# Designing a nanobody against ribosomal protein eS24

The target is the archaeal small ribosomal subunit protein eS24.

Target sequence: MELEIKENNDNPLLQRKEIKLVINHENDSTPKRNQVIRDLSEQLKAKKELIIIDHLKNKYGKTETQGYAKVYSNIEALKAIETKPSMARHANLASEPKQTKKPAEEKPKEEAK

Starting nanobody, numbered sequentially along the chain: EVQLVESGGGLVQPGGSLRLSCAASGVTSDNNVMGWFRQAPGKGREFVATHLRANGYGRTNYADSVKGRFTISRDNAGNSVYLQMNSLRAEDTAVYYCLFRIFLDPGGSRYRTYWGQGTQVTVSS

Backbone model:
């Protein structure tokens, strides 16, 4: 997968960066949130625990996924804004075992909510 | 409708102090941000300070240029925000705008922002 950051907007009111991204995954399945978090963490040199994926949107039959992410300056800023379900979902993503990549084949798109 | 009324601007000497006030009407949400931006002539609006209320938390943040000199505060009802400006410098001269931002969804991904009309602060000898 190839992740490109289209916009990186600073939001000082909420102590976060607001990221619009595009992922090209032409020879791979639709990217998982944990894969996106890892790539963003590496590209932005940001801690994974401070990254919240708001949504990922893939069109049927396309190898391109569009996304919106929030990268907080610190954990206190994140806790002040994010809901408990959102935090729990991202904590589970950070605890996921080593990724297992399925062979490329006909795949349904994965929707993140 | 949210409406914002700013006050407290004026002319002050370097090293002096001013206290800006912004009163909001029509505020019913507990999840919002109030704060201040400023705009000097010929420049864009610059972040000054913010007071967040969300999820039972209150948080403040300041631009580096004003840390230690400016203090943002908010009344208990959350209808008014204040900016105490101390040790004022010529570079603090600007129109100061109050803002109020309400969240339209959980996690603050969408929001609506309201601006006051601005109050002039002039720091001059």
């Amino acid at each position: 997968m190839e992740l490109e950051i289209k916009e990186n907007n600073d939001n000082p009111l909420l102590q976060r960066k607001e990221i619009k991204l595009v992922i090209n995954h032409e020879n791979d399945s639709t990217p998982k949130r944990n894969q996106v978090i890892r790539d963003l963490s590496e590209q932005l040199k940001a801690k994974k625990e401070l990254i919240i994926i708001d949504h990922l949107k893939n069109k049927y039959g396309k190898t391109e996924t569009q996304g919106y992410a929030k990268v907080y300056s610190n954990i206190e800023a994140l806790k002040a804004i994010e809901t408990k379900p959102s935090m729990a979902r991202h904590a589970n993503l950070a605890s996921e075992p080593k990724q297992t990549k399925k062979p490329a084949e006909e795949k349904p798109k994965e929707e993140a909510k | 409708e949210v409406q914002l009324v700013e006050s407290g601007g004026g002319l002050v000497q370097p090293g002096g102090s001013l206290r800006l006030s912004c009163a909001a009407s029509g505020v019913t949400s507990d999840n919002n941000v109030m704060g201040w931006f400023r705009q000097a002539p010929g420049k864009g609006r610059e972040f000054v300070a913010t007071h967040l209320r969300a999820n039972g938390y209150g948080r403040t943040n300041y631009a580096d240029s004003v840390k230690g000199r400016f203090t943002i505060s908010r009344d208990n009802a959350g209808n008014s925000v204040y900016l105490q400006m101390n040790s004022l410098r010529a570079e603090d001269t600007a129109v100061y705008y109050c803002l109020f931002r309400i969240f339209l969804d959980p996690g603050g991904s969408r929001y609506r922002t309201y601006w006051g009309q601005g109050t002039q602060v002039t720091v001059s000898s």

All structures here are models, and every effect on binding is estimated from them without an experimental test.

## 1. T50F

What happens when an aromatic ring replaces a threonine beside a leucine? T50, in the binder's CDR2, rests against L13 in a target loop. With T50F, predicted binding is reduced. The mutant has no reliable modeled placement on the target. Binder residues V33, F37, F47, L99 and R101 also surround L13, so there may be no room for a ring.

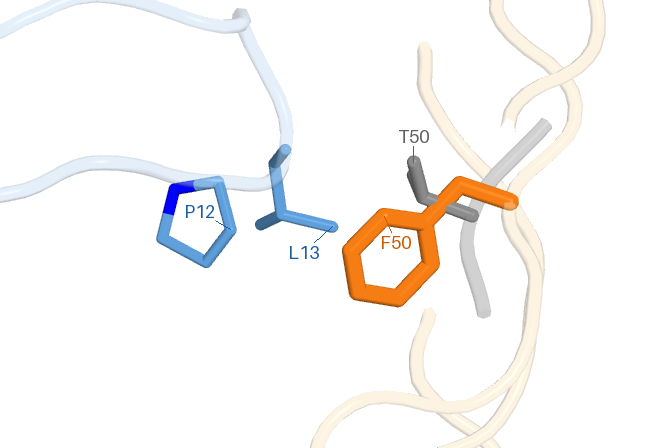
T50F near target P12 and L13, with the old side chain gray, the new one orange and the target's residues blue. Dashes in these pictures mark polar contacts in a single prediction; a bond that most other predictions lack is treated as absent in the text.

## 2. R59T

How much does the long side chain of CDR2 residue R59 matter? It hydrogen-bonds to target Q15 and lies along E76, A77 and A80 of a helix. R59T leaves predicted binding about unchanged.

T59 touches A77 and bonds to Q15 through its backbone. Binder L52 and A54 gain helix contacts, while N55 and G107 lose some hydrogen bonds. These shifts may offset each other, and the mutation is not kept.

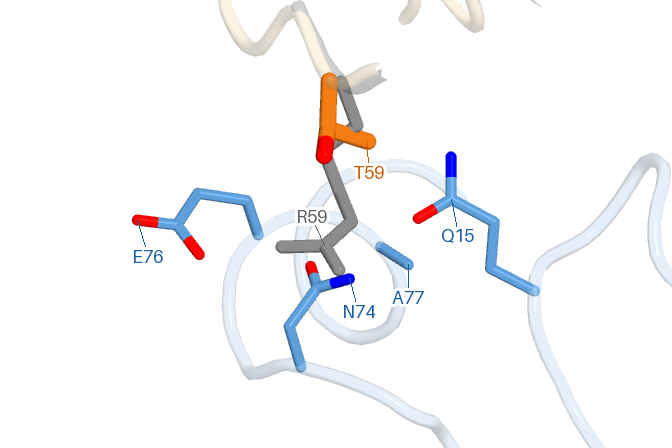
R59T with target Q15, E76 and A77, the old binder laid onto the new pose.

## 3. G108L

What does a leucine do in place of a CDR3 glycine? The backbone of binder G108 hydrogen-bonds to target R16. G108L is predicted to be harmful, and the modeled complex becomes uncertain. Glycine may be what lets the backbone come close enough to make that bond.

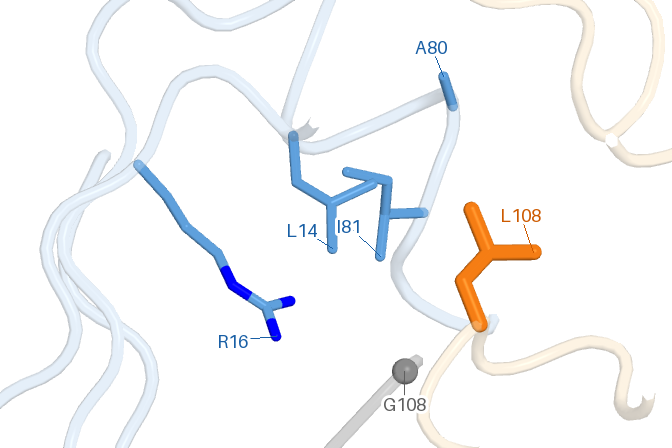
G108L with target L14, R16, A80 and I81.

## 4. G107R

How about an arginine one position earlier? Binder G107 uses its backbone to hydrogen-bond to target R16 and K70. Predicted binding is reduced for G107R, with no dependable arrangement of the two proteins. Bulk could be responsible, as could a positive charge near those basic residues.

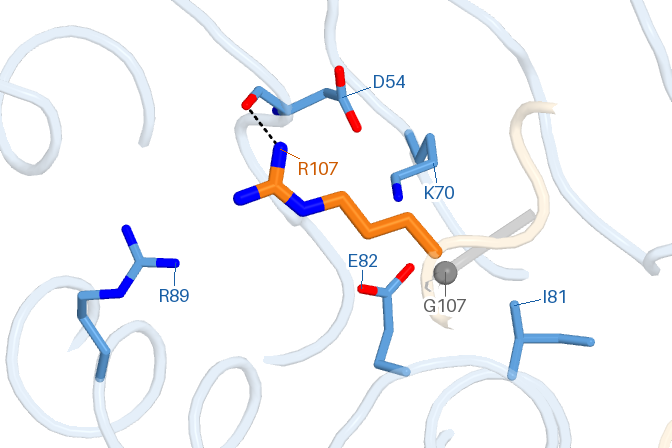
G107R with target D54, K70, I81 and E82.

## 5. G107S

Does a small, neutral side chain behave differently? G107S puts serine on the same stretch of binder backbone that meets target R16 and K70. This mutation is also predicted to be harmful, again leaving the binder's position unresolved. Large size and positive charge therefore cannot be the whole explanation.

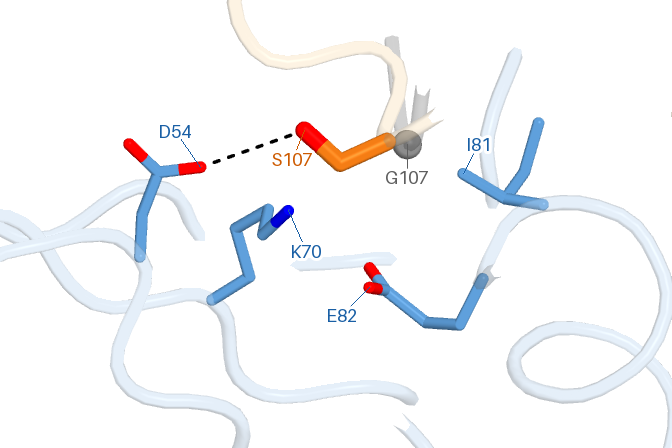
G107S with target D54, K70, I81 and E82.

## 6. G107D

And what about a negative charge? G107D places aspartate where the binder's glycine bonds to the positively charged R16 and K70 of the target. Once more predicted binding is reduced, and no trustworthy complex emerges.

Positive, neutral and negative replacements all fare poorly. The loop probably needs either a backbone bend that glycine adopts easily or the space left by having no side chain.

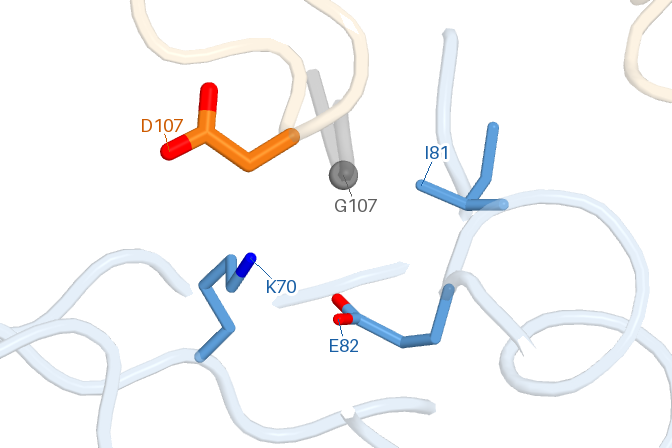
G107D with target K70, I81 and E82, the mutant laid onto the earlier design's pose.

## 7. G108R

How does a flexible, charged side chain fare at binder position 108? G108R replaces the glycine whose backbone bonds to target R16. The mutation is predicted to be harmful and gives no clear binding geometry. Since leucine and arginine share this result, crowding or lost backbone freedom is a likelier cause than charge.

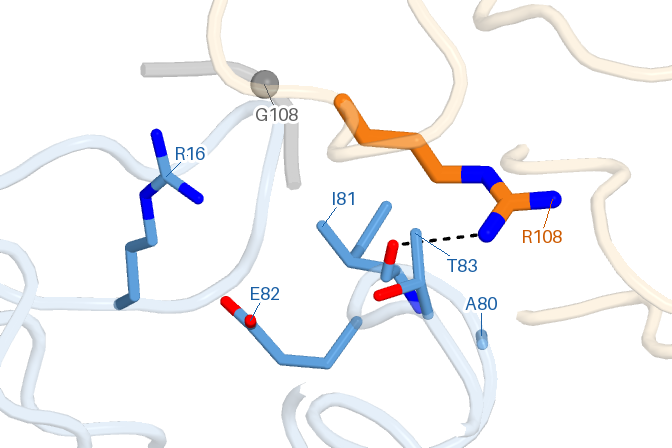
G108R with target R16, A80, I81 and E82.

## 8. N55F

What comes of trading a polar CDR2 residue for a hydrophobic one? Binder N55 hydrogen-bonds to the backbone of target A80, I81 and E82, where a helix ends. N55F reduces predicted binding, and the model cannot place the mutant with confidence. Backbone groups exposed at a helix end generally favor polar partners, which a phenyl ring cannot provide.

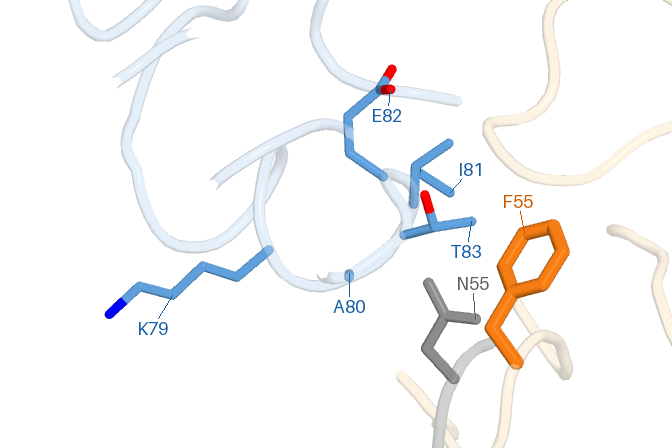
N55F with target A80, I81 and E82.

## 9. A54V

What does a little more bulk do next door? Binder A54 only grazes target A80 and I81. With A54V, predicted binding is improved, and this mutant becomes the best design so far.

V54 itself just brushes A80. Elsewhere, binder R101 gains a hydrogen bond to target N11, and binder Y111 settles against L14 and E18, while N55 loses its bonds to the helix end. The valine's own contacts do not explain the gain, which may come from a small shift in how the binder sits.

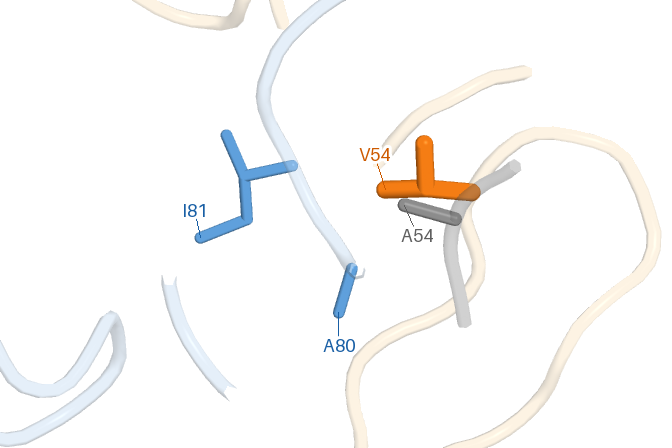
A54V with target A80 and I81.

## 10. N55R

What would arginine do at position 55? In the best design so far, which carries V54, the binder's N55 has no lasting contact with the target. Predicted binding is greatly improved by N55R, and the mutation is carried forward.

R55 hydrogen-bonds to the backbone of target I81 and E82. Its length probably spans a gap that asparagine no longer crosses. Unlike phenylalanine, it donates hydrogen bonds, and its positive charge suits the carbonyl oxygens at a helix's C-terminal end.

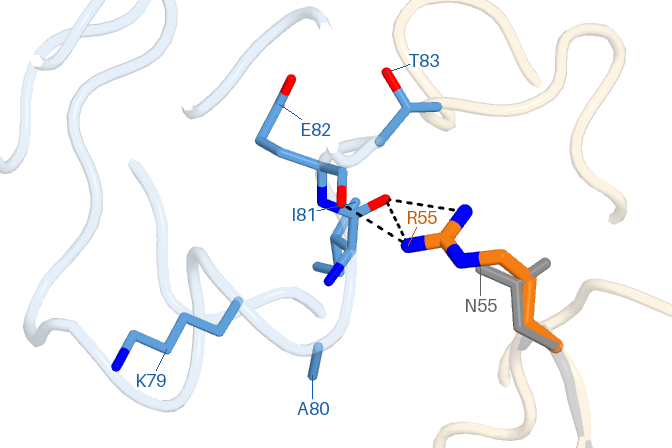
N55R with target A80, I81 and E82.

## 11. L99T

How does a smaller, more polar residue fare against target L13? L99, at the base of the binder's CDR3, touches that leucine. L99T is predicted to be helpful and joins V54 and R55 in the best design so far.

T99 still touches L13, so the contacts offer no clear explanation. Perhaps the shorter side chain lets L13 sit more comfortably among its many neighbors.

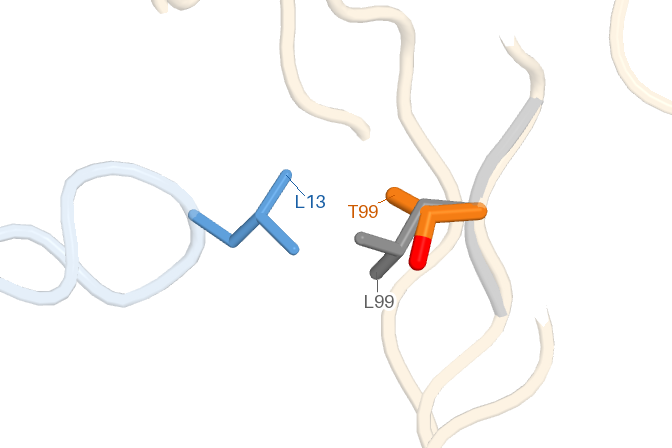
L99T with target L13, the old binder laid onto the new pose.

## 12. S109R

Which suits a spot near a target aspartate, serine or arginine? In CDR3, binder S109 hydrogen-bonds to target D54 and K70, and its backbone bonds to Y68. For S109R, predicted binding is reduced.

R109 forms a salt bridge with D54 and leans on Y68, but the hydrogen bonds to K70 and Y68 are gone. The salt bridge apparently does not make up for them. A small hydroxyl can serve both an acid and a lysine, whereas arginine complements only the acid.

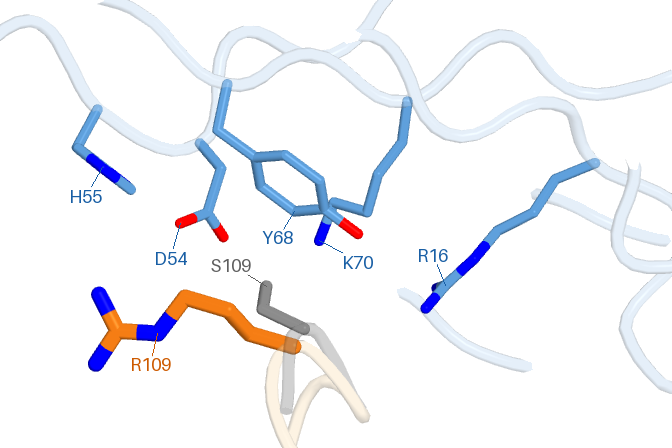
S109R with target D54, Y68 and K70.

## 13. T50F

How does T50F behave now that V54, R55 and T99 are present? Here binder T50 both touches target L13 and hydrogen-bonds to its backbone. The mutation is predicted to be very harmful.

F50 contacts L13 and Q15 but cannot make the hydrogen bond. Binder V33 also loses touch with L14, and S109 loses its bond to Y68. In both backgrounds, the ring is probably too large for the space around L13.

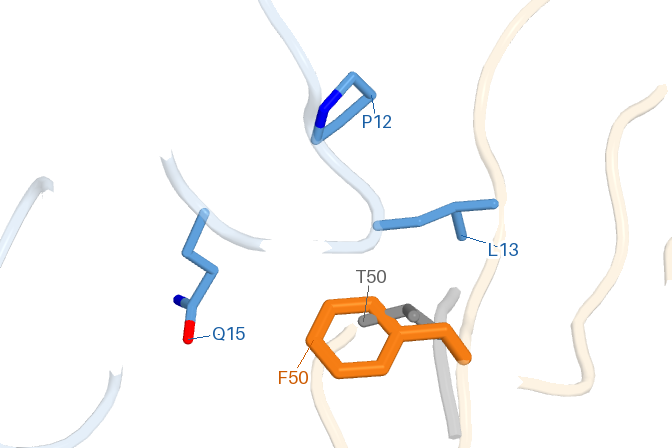
T50F with target P12, L13 and Q15.

## 14. L52P

What follows from making CDR2 more rigid with a proline? Binder L52 sits against target A80 and I81. L52P reduces predicted binding.

P52 keeps no consistent contact with the target, although binder G107 picks up a backbone bond to K70. Proline probably lacks the reach to cover this hydrophobic patch, and it may also distort the loop.

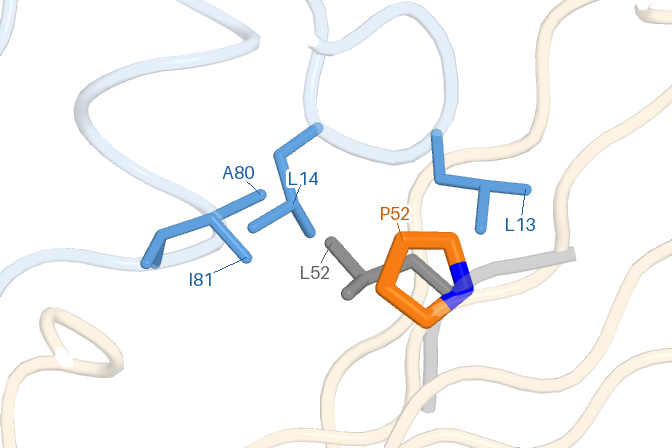
L52P with target A80, I81, L13 and L14.

## 15. V33L

What difference does one extra carbon make in CDR1? Binder V33 lies against target L13 and L14. Predicted binding is sharply reduced by V33L.

L33 touches the same leucines, and binder L52 loses its contact with A80. That modest change hardly accounts for so large an effect. One possibility is that the longer side chain wedges the surfaces apart.

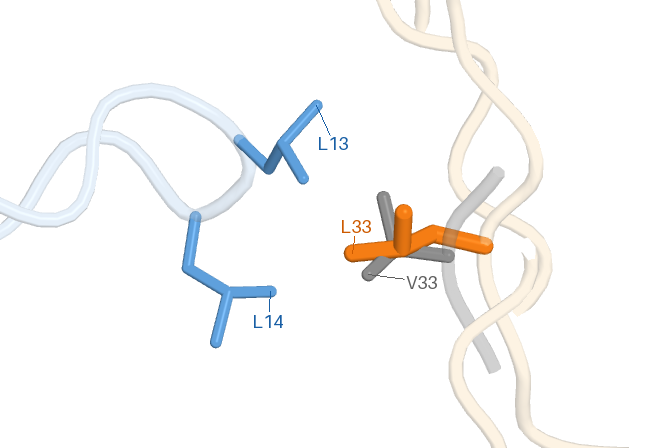
V33L with target L13 and L14.

## 16. R101I

Does it matter whether CDR3 position 101 is polar? Binder R101 hydrogen-bonds to target N11 and rests against L13. R101I is predicted to be harmless, though it offers no gain and is set aside.

I101 gives up the hydrogen bond and touches both L13 and L14. Binder L52 loses contact with A80, and T99 with L13. The added hydrophobic contact may roughly balance these losses.

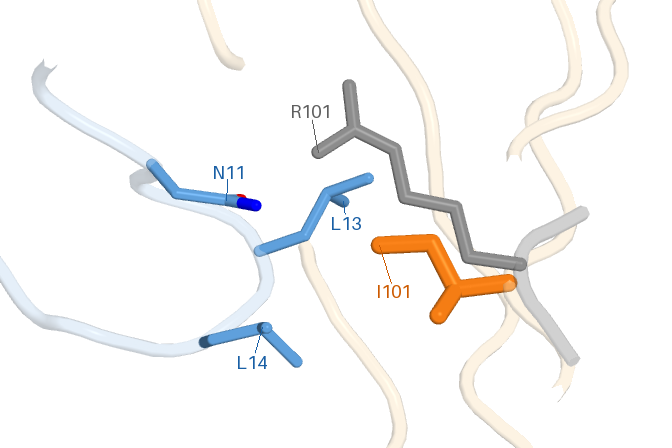
R101I with target N11, L13 and L14.

## 17. R101Y

What about a residue with both a ring and a hydroxyl? R101Y replaces the same binder arginine, which meets target N11 and L13. Predicted binding is essentially unchanged, so arginine stays.

Y101 keeps a hydrogen bond to N11 and lies against N11, L13 and L14. More contacts bring no evident benefit. All three residues tried here offer nonpolar surface to L13, which may be all this position needs.

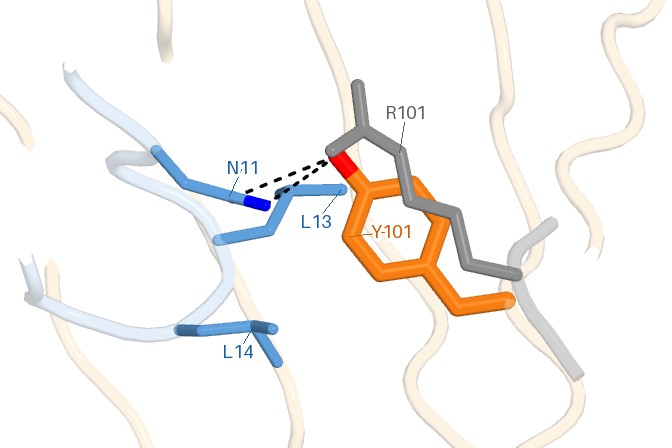
R101Y with target N11, L13 and L14.

## 18. G58E

How does a CDR2 glycine respond to an acidic replacement? Binder G58 makes no regular contact with the target. G58E is predicted to be harmless, without an advantage, and is not adopted. E58 finds no stable partner on the target either, so the side chain probably sits in solvent.

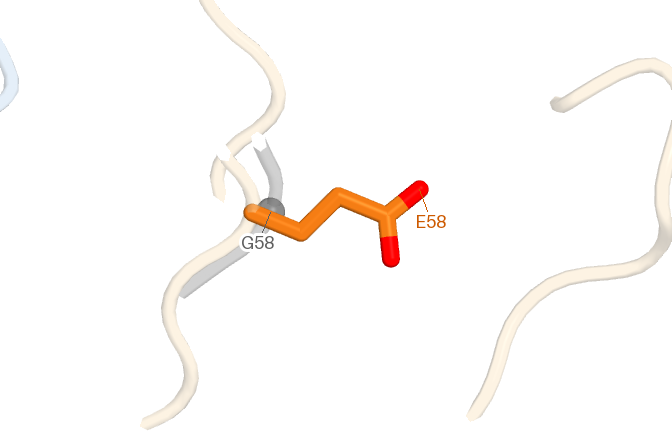
G58E, with no target residue close enough to be drawn.

## 19. F103Q

What happens when an amide replaces an aromatic ring in CDR3? Binder F103 contacts both L14 in the target's loop and I81 in its helix. With F103Q, predicted binding is severely reduced, and the model finds no convincing complex. The ring probably bridges these hydrophobic residues in a way that polar glutamine cannot.

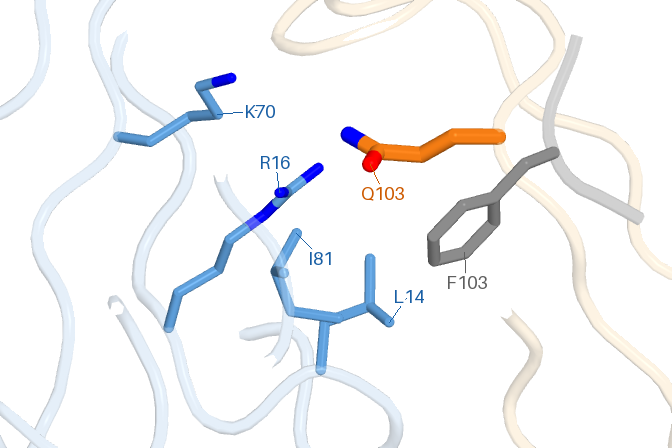
F103Q with target L14, R16, K70 and I81.

## The resulting design

The best design overall carries A54V, N55R and L99T. Its predicted binding is greatly improved over the start, and its interface is modeled with confidence.

Final sequence: EVQLVESGGGLVQPGGSLRLSCAASGVTSDNNVMGWFRQAPGKGREFVATHLRVRGYGRTNYADSVKGRFTISRDNAGNSVYLQMNSLRAEDTAVYYCTFRIFLDPGGSRYRTYWGQGTQVTVSS

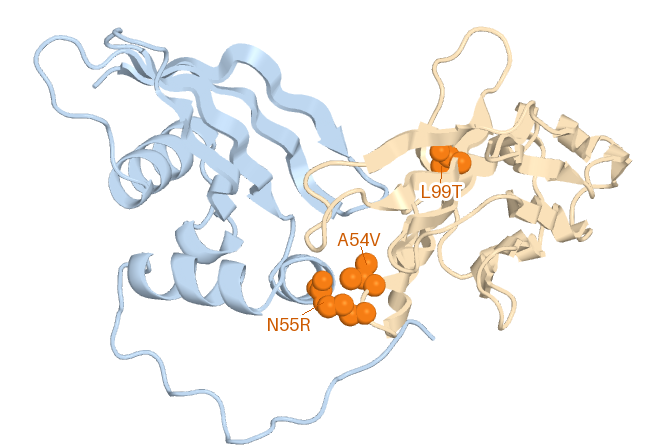
The whole final complex, with the target pale blue, the binder pale orange and the side chains that differ from the start as orange spheres.

## What does this target want from a binder?

The predictions favor a snug, largely hydrophobic cradle for the target's P12, L13 and L14. The binder's framework rings F37 and F47 help form it, along with compact residues at V33, T50 and T99. Position 101 accepts arginine, isoleucine or tyrosine.

At the target's helix end, the models prefer leucine at binder position 52 against A80 and I81, and the ring of F103 between I81 and L14. Valine is favored at 54, and alongside it, arginine at 55 to donate hydrogen bonds to the backbone of I81 and E82.

Along the target's strands, they favor glycine at binder positions 107 and 108, with the latter bonding to R16, and a small serine at 109 to meet D54, Y68 and K70. Binder Y111 adds contacts with N11, L14 and E18, though it was never varied. Positions 58 and 59 tolerate the changes tried.

The predictions argue against extra bulk at binder positions 33 and 50, proline at 52, phenylalanine at 55, a polar replacement for F103, side chains at 107 or 108, and trading the hydrogen bonds of S109 for a salt bridge.